The binder covers a surface of the HicA toxin from Chitinophaga where a helix lies beside strands and loops, mixing exposed hydrophobic side chains with basic ones.

Target: MNFIALSDVPLDAFRSFLQEQGYRFGCIPCGHEKWCKEGKLRPIVLRMSADPVPAYIIMNALRAMGVAVSELLHFLETWRRGIKKEPEIPALS

Starting binder, 87 residues: MEEELRAVLGPELFEEFRRYFAGDPALGRRVMRLLVRLQRFKEANPGQESSPEEDAVWAELVDAGDEAVKAEPGQDDLVARYMDAVN

Predicted complex (target, then binder):
Amino acid sequence: MNFIALSDVPLDAFRSFLQEQGYRFGCIPCGHEKWCKEGKLRPIVLRMSADPVPAYIIMNALRAMGVAVSELLHFLETWRRGIKKEPEIPALS
Amino acid sequence: MEEELRAVLGPELFEEFRRYFAGDPALGRRVMRLLVRLQRFKEANPGQESSPEEDAVWAELVDAGDEAVKAEPGQDDLVARYMDAVN
């Protein structure tokens, strides 16, 4: 899979995907956020101002999560159709 | 520092890293320091969750990755690969 397939992932879509995968939101100073999951040693770190999410972040995150690209692509199909709910992030509303 | 980075990335990825960042040596040095710091956290604290200090290094690495991709479009693969080395 090349990077073109991952070039248009909205930040809210990726946040919702992380939440569905069991990750919890956390703030980092200076406009960053982290997503953590019990049993995973490194957080997934995002830049809040980067929308869409850069492809390199997505590829690196999926590898760290142990999640196939196809699973994200399927989620995005349902997200674009309005089936998945918006991410629940208290600090961002 | 370069020898430590070469060990982290492996020889092939290290040469790609050097070749790319020859055009922006200051950014290359910044990324190199961040990668080495993350590797040192892994080696010093195996099996431990990320600390606030480590979180800040990840945040800086993300910022540097954005700069690299903006400076040379199409570098997402290189940036993802060097970040994978410290996952």
């Amino acid at each position: 899979m090349n990077f073109i397939a991952l070039s248009d992932v909205p930040l809210d879509a990726f946040r919702s995907f992380l939440q569905e995968q069991g990750y919890r939101f956390g703030c980092i100073p200076c406009g960053h956020e982290k997503w953590c999951k019990e049993g995973k040693l490194r957080p997934i770190v995002l830049r809040m101002s980067a929308d869409p999410v850069p492809a390199y972040i997505i590829m690196n995150a999926l590898r760290a999560m142990g999640v196939a690209v196809s699973e994200l692509l399927h989620f995005l199909e349902t997200w674009r159709r309005g089936i998945k709910k918006e991410p629940e992030i208290p600090a961002l509303s | 520092m370069e020898e430590e980075l070469r060990a982290v990335l492996g020889p092939e990825l290290f040469e790609e890293f050097r070749r790319y960042f020859a055009g922006d040596p200051a950014l290359g040095r910044r990324v190199m320091r961040l990668l080495v710091r993350l590797q040192r956290f892994k080696e010093a604290n195996p099996g431990q969750e990320s600390s606030p200090e480590e979180d800040a290094v990840w945040a800086e690495l993300v910022d540097a990755g954005d700069e690299a991709v903006k400076a040379e479009p199409g570098q997402d693969d290189l940036v993802a690969r060097y970040m994978d080395a410290v996952n």

The binder's fourth helix crosses the target's strands near H32, K34 and R47, while its fifth follows the target helix bearing Y56, N60 and R63. None of these binders has been made or tested, so all structures and outcomes are computed. Every swap is in the binder.

## Design 1

V62->N + M83->H is a predicted regression from the starting binder. Both swaps trade hydrophobic side chains for polar ones, adding hydrogen bonds to target N60 and the target V45 backbone. Binder D76 and A80 lose their packing against target Y56, however, and the new bonds may not repay that loss.

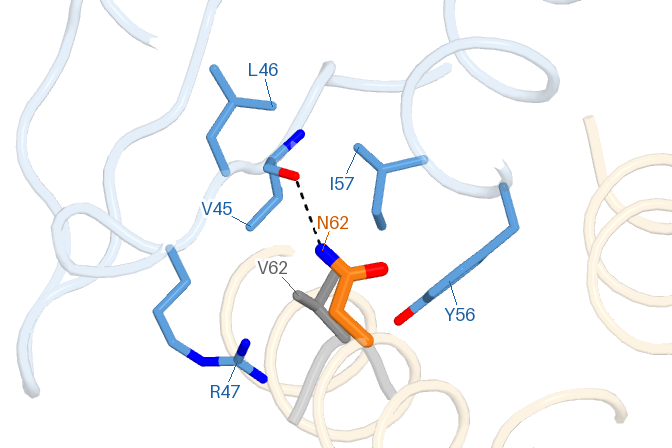
V62->N near target V45, Y56 and I57, with the old side chain gray, the new one orange and target residues blue. Dashes in these pictures mark polar contacts in a single prediction; a bond that most other predictions lack is treated as absent in the text.

## Design 2

According to the model, S50->V + D84->N likely diminishes binding. Binder V50 adds contact with target R42. Binder N84 keeps the hydrogen bond to target N60 but, being neutral, gives up the salt bridge to target R63, a plausible cost.

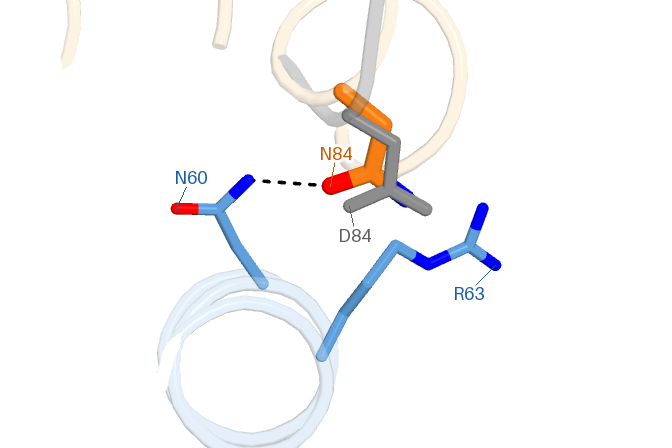
D84->N near target N60 and R63.

## Design 3

The computed verdict on E49->G + A80->F is essentially unchanged binding. Binder position 49 only grazes target L41 either way. The phenylalanine leaves target Y56 and reaches M59, N60 and R63, while binder D84 loses its hydrogen bond to target N60. Gains and losses may cancel, and the starting binder stays.

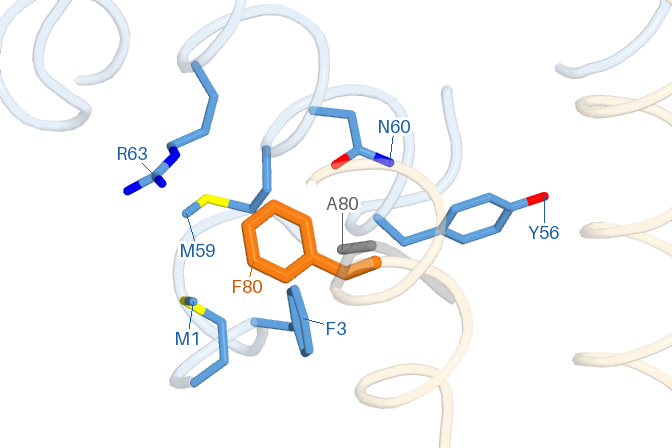
A80->F among target F3, Y56, M59, N60 and R63.

## Design 4

M83->N + D84->Q makes predicted binding much weaker. The model cannot place this binder reliably, so its contacts are unknown. The swaps remove a hydrophobic neighbor of target Y56 and the charge facing target R63, and either could matter.

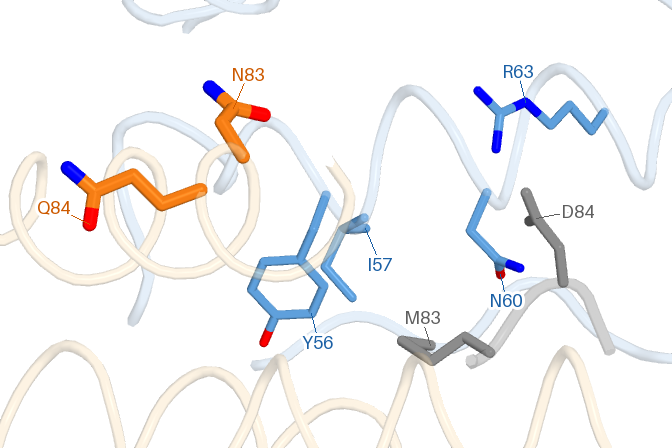
M83->N + D84->Q laid onto the earlier pose, near target Y56, N60 and R63.

## Design 5

The E49->R + D77->E variant is a keeper, predicted to bind better. Binder R49 merely brushes target K40 and L41, and binder E77 touches target F3 as the aspartate did. Binder V62 and D66 gain contact with target R47, but other packing is lost, leaving no clear explanation. Both swaps carry forward in the best design so far.

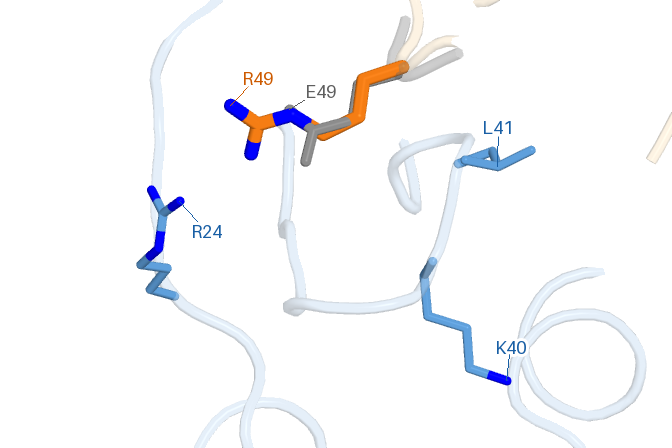
E49->R near target K40 and L41.

## Design 6

For this binder, D55->Q + D63->L is expected to hinder binding severely. Binder D55 normally pairs with target K34, and binder D63 with target R47 and H32. Neutral replacements cannot form salt bridges, which may be why no dependable complex emerges.

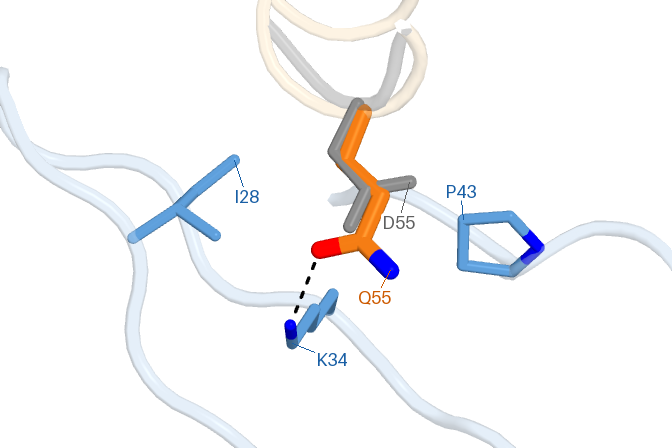
D55->Q near target I28, K34 and P43.

## Design 7

W58->Y + N87->Q is a modelled step back from the best design so far. Binder Y58 stays against target R42 and adds a hydrogen bond to target N60, while binder Q87 loses the asparagine's bond to target R42. Several polar contacts appear elsewhere, so the contacts do not readily explain the decline.

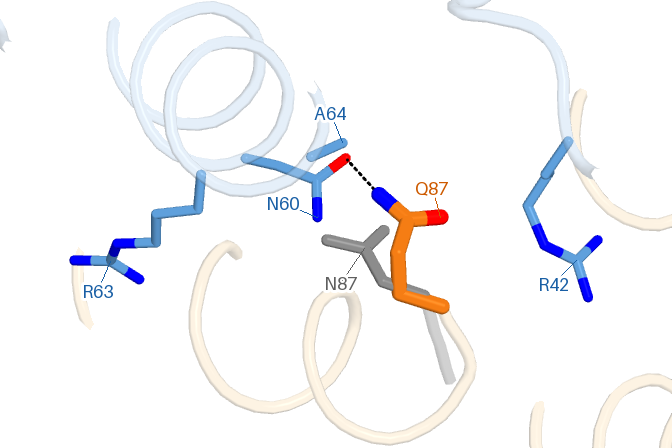
N87->Q near target R42, N60 and A64.

## Design 8

The model suggests that G47->Y + D76->F greatly diminishes binding. Binder position 47 remains at the fringe of target L41. Binder F76 still touches target F3 and Y56 but cannot reproduce the aspartate's hydrogen bond to the Y56 backbone. Losing that anchor may hurt, as may replacing a flexible loop glycine.

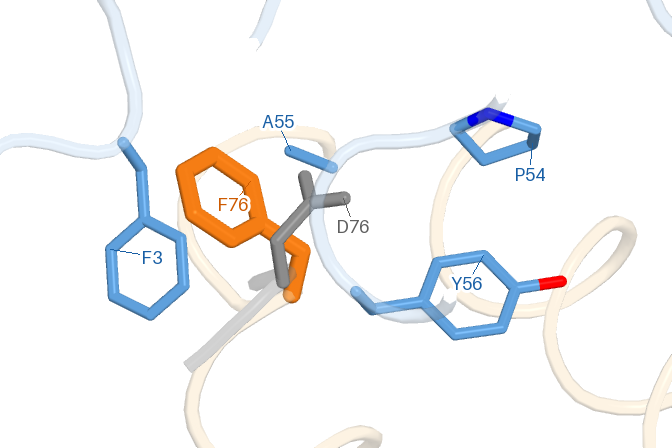
D76->F near target F3, A55 and Y56.

## Design 9

The verdict on D84->E + N87->Q is reduced predicted binding. Binder E84 retains the salt bridge to target R63 but loses the hydrogen bond to target N60. Binder Q87 lets go of target R42 and A64. Lengthening both side chains seems to spoil their fit, even with the charge preserved.

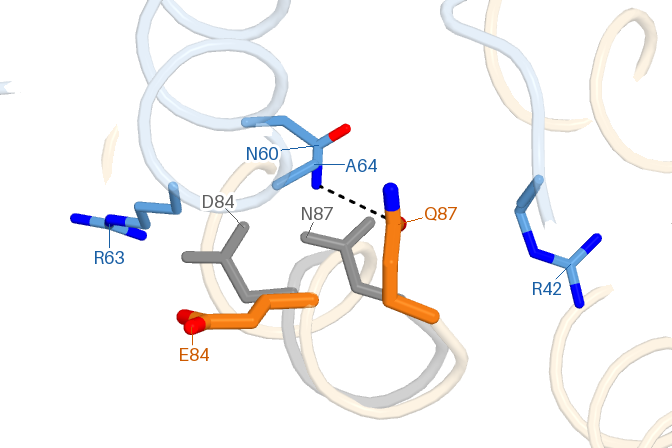
D84->E + N87->Q near target R42, N60, R63 and A64.

## Design 10

D55->E + V79->A makes binding far weaker in the model, with no trustworthy placement of the binder. Glutamate keeps the charge facing target K34 but extends it, while alanine shortens a side chain that rested against target Y56. Their effects cannot be separated.

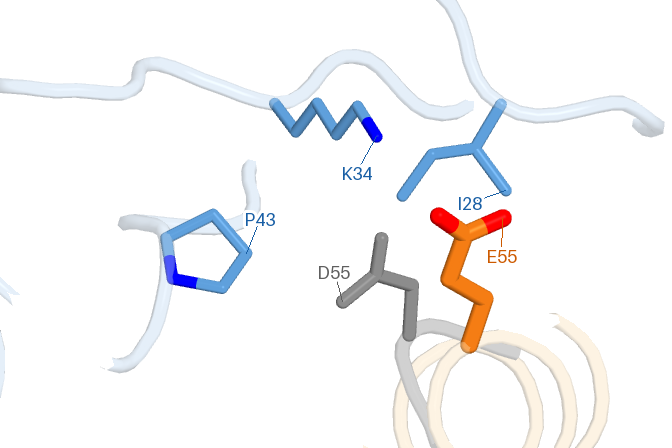
D55->E laid onto the earlier pose, near target I28, K34 and P43.

## Design 11

The D55->Y + A80->Q variant is dropped, with much poorer predicted binding. Binder Y55 spreads over target C27, P29 and V45 and hydrogen-bonds to the target backbone at E33 and K34, but the salt bridge is gone. Binder Q80 loses target Y56, and the whole binder shifts. The new contacts apparently cannot replace the original fit.

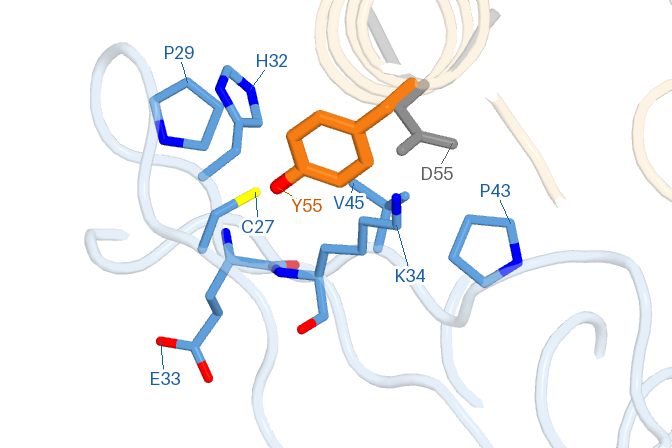
D55->Y among target C27, P29, E33, K34 and V45.

## Design 12

Here D63->E + K70->M is predicted to hinder binding badly, leaving the binder's position uncertain. Removing binder K70's positive charge near target R47 should be favorable in principle. That puts suspicion on the glutamate, which may be too long to engage target H32 and R47 as aspartate does.

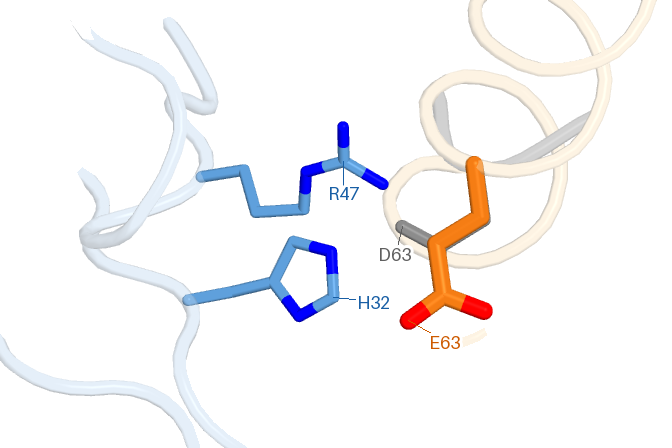
D63->E near target H32 and R47.

## Design 13

K70->A + N87->Q is a predicted improvement on the best design so far. Binder A70 makes no lasting target contact and removes the like charge beside target R47. Binder Q87 touches target A64 and has a backbone hydrogen bond with target R42. Since N87->Q also appears in two poorer designs, relief of repulsion is the likelier cause, though it is not isolated. Both swaps carry forward.

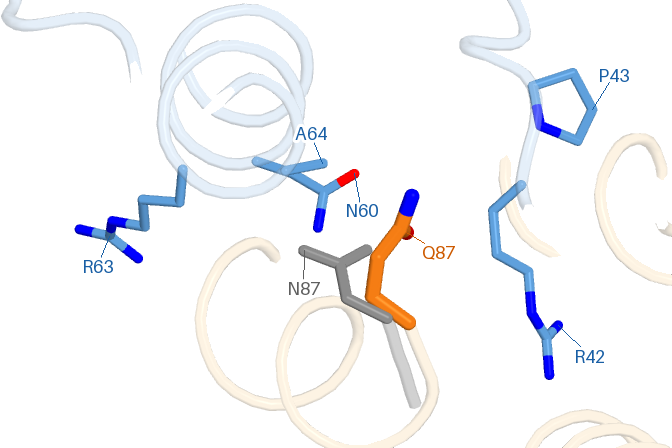
N87->Q near target R42, N60 and A64.

## Design 14

By the model's account, A56->R + Y82->M likely enhances binding. Neither binder position holds a persistent target contact before or after, and target P43 simply trades binder S50 for D55 as its neighbor. The contacts do not explain the gain. Both swaps join the best design so far.

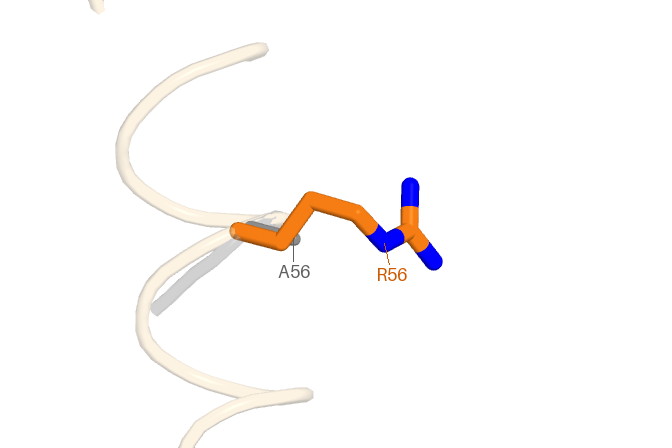
A56->R, with no target residue close enough to draw.

## Design 15

The modelled verdict on L38->Y + A80->S is sharply reduced binding. Binder position 38 loses its faint contact with target R42, and position 80 trades target M59 for F3. Binder E54's salt bridge to target R42 and binder S50's backbone bond to target L41 also vanish, suggesting a loosened hold on that loop.

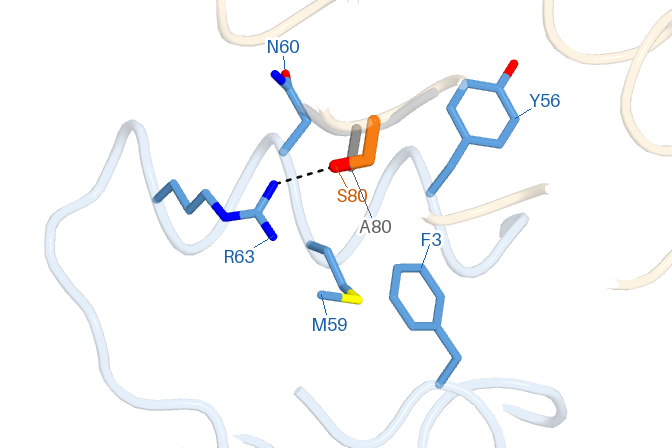
A80->S near target F3, Y56 and M59.

## Design 16

D66->M + D76->I makes expected binding much weaker. Binder M66 lies against target R47, A50 and Y56 but loses the salt bridge to R47 and one hydrogen bond to Y56. Binder I76 forfeits the bond to target Y56's backbone, as phenylalanine did. Hydrophobic contact seems a poor substitute for these aspartates.

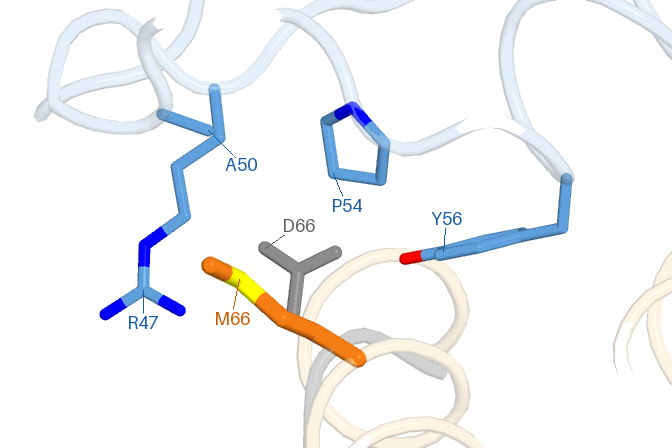
D66->M near target R47, A50 and Y56.

## Design 17

The L38->S + A80->S variant is discarded, with far worse computed binding. Binder S80 gains hydrogen bonds to target Y56, N60 and R63, yet binder M83 and Q87 lose packing against the same helix. Binder position 38 again loses target R42. Serine may suit position 80 poorly, or losing the leucine may unsettle the binder's fold.

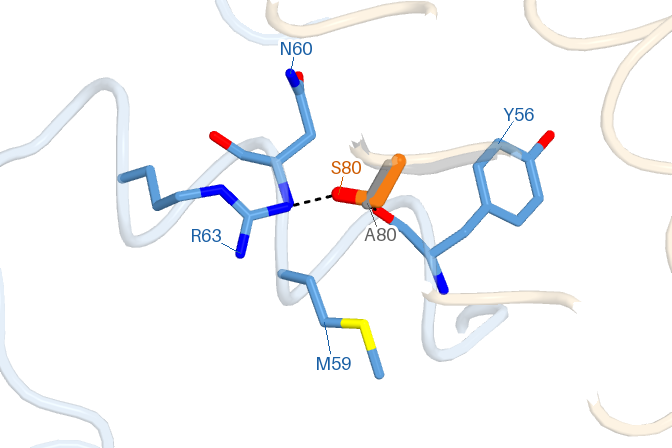
A80->S among target Y56, M59, N60 and R63.

## Design 18

R49->L + D55->Y is predicted to hinder binding greatly. Binder L49 settles against target L41, where arginine skimmed the loop. Binder Y55 contacts target I28, K34, C36 and P43 but again sacrifices the K34 salt bridge. Binder E54's bridge to target R42 goes too, so lost charge pairing plausibly outweighs the added packing.

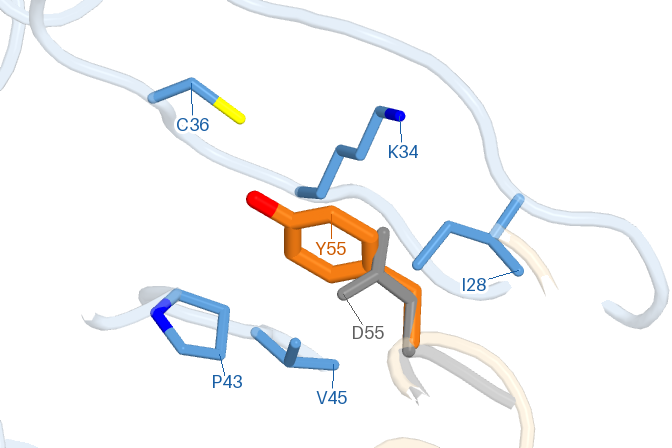
D55->Y among target I28, K34, C36 and P43.

## What the target asks of a binder

The best design overall is design 14, carrying E49->R + A56->R + K70->A + D77->E + Y82->M + N87->Q. It is predicted to bind far better than the starting binder, and its interface is modelled with confidence.

Final binder: MEEELRAVLGPELFEEFRRYFAGDPALGRRVMRLLVRLQRFKEANPGQRSSPEEDRVWAELVDAGDEAVAAEPGQDELVARMMDAVQ

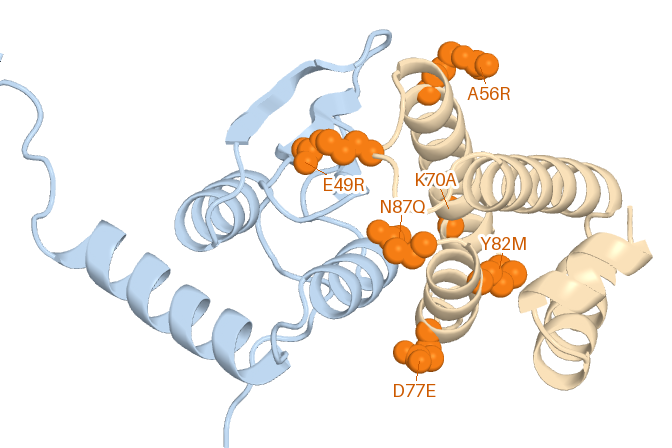
The final complex, with the target pale blue, the binder pale orange and side chains that differ from the start as orange spheres.

The predictions favor acidic side chains facing this target's basic ones: binder D55 at target K34, D63 and D66 at target R47, E54 at target R42, and E77 and D84 at target R63. Binder D76 adds a hydrogen bond to the target Y56 backbone. Every design replacing one of these aspartates fares worse, even with glutamate, so length probably matters alongside charge. All swaps come in pairs, however, which makes individual blame tentative.

The models also favor nonpolar cover for target Y56, supplied by binder V69, V79, A80 and M83, with binder V62 against target I57 and W58 against target R42 and V45. Binder position 80 appears to tolerate phenylalanine, whereas designs with polar residues there do badly.

The predictions argue against positive charge near target R47, polar replacements in the hydrophobic patch, and trading salt bridges for bulk. The modelled gains come from swaps at or beyond the interface's edge, with its central residues left in place.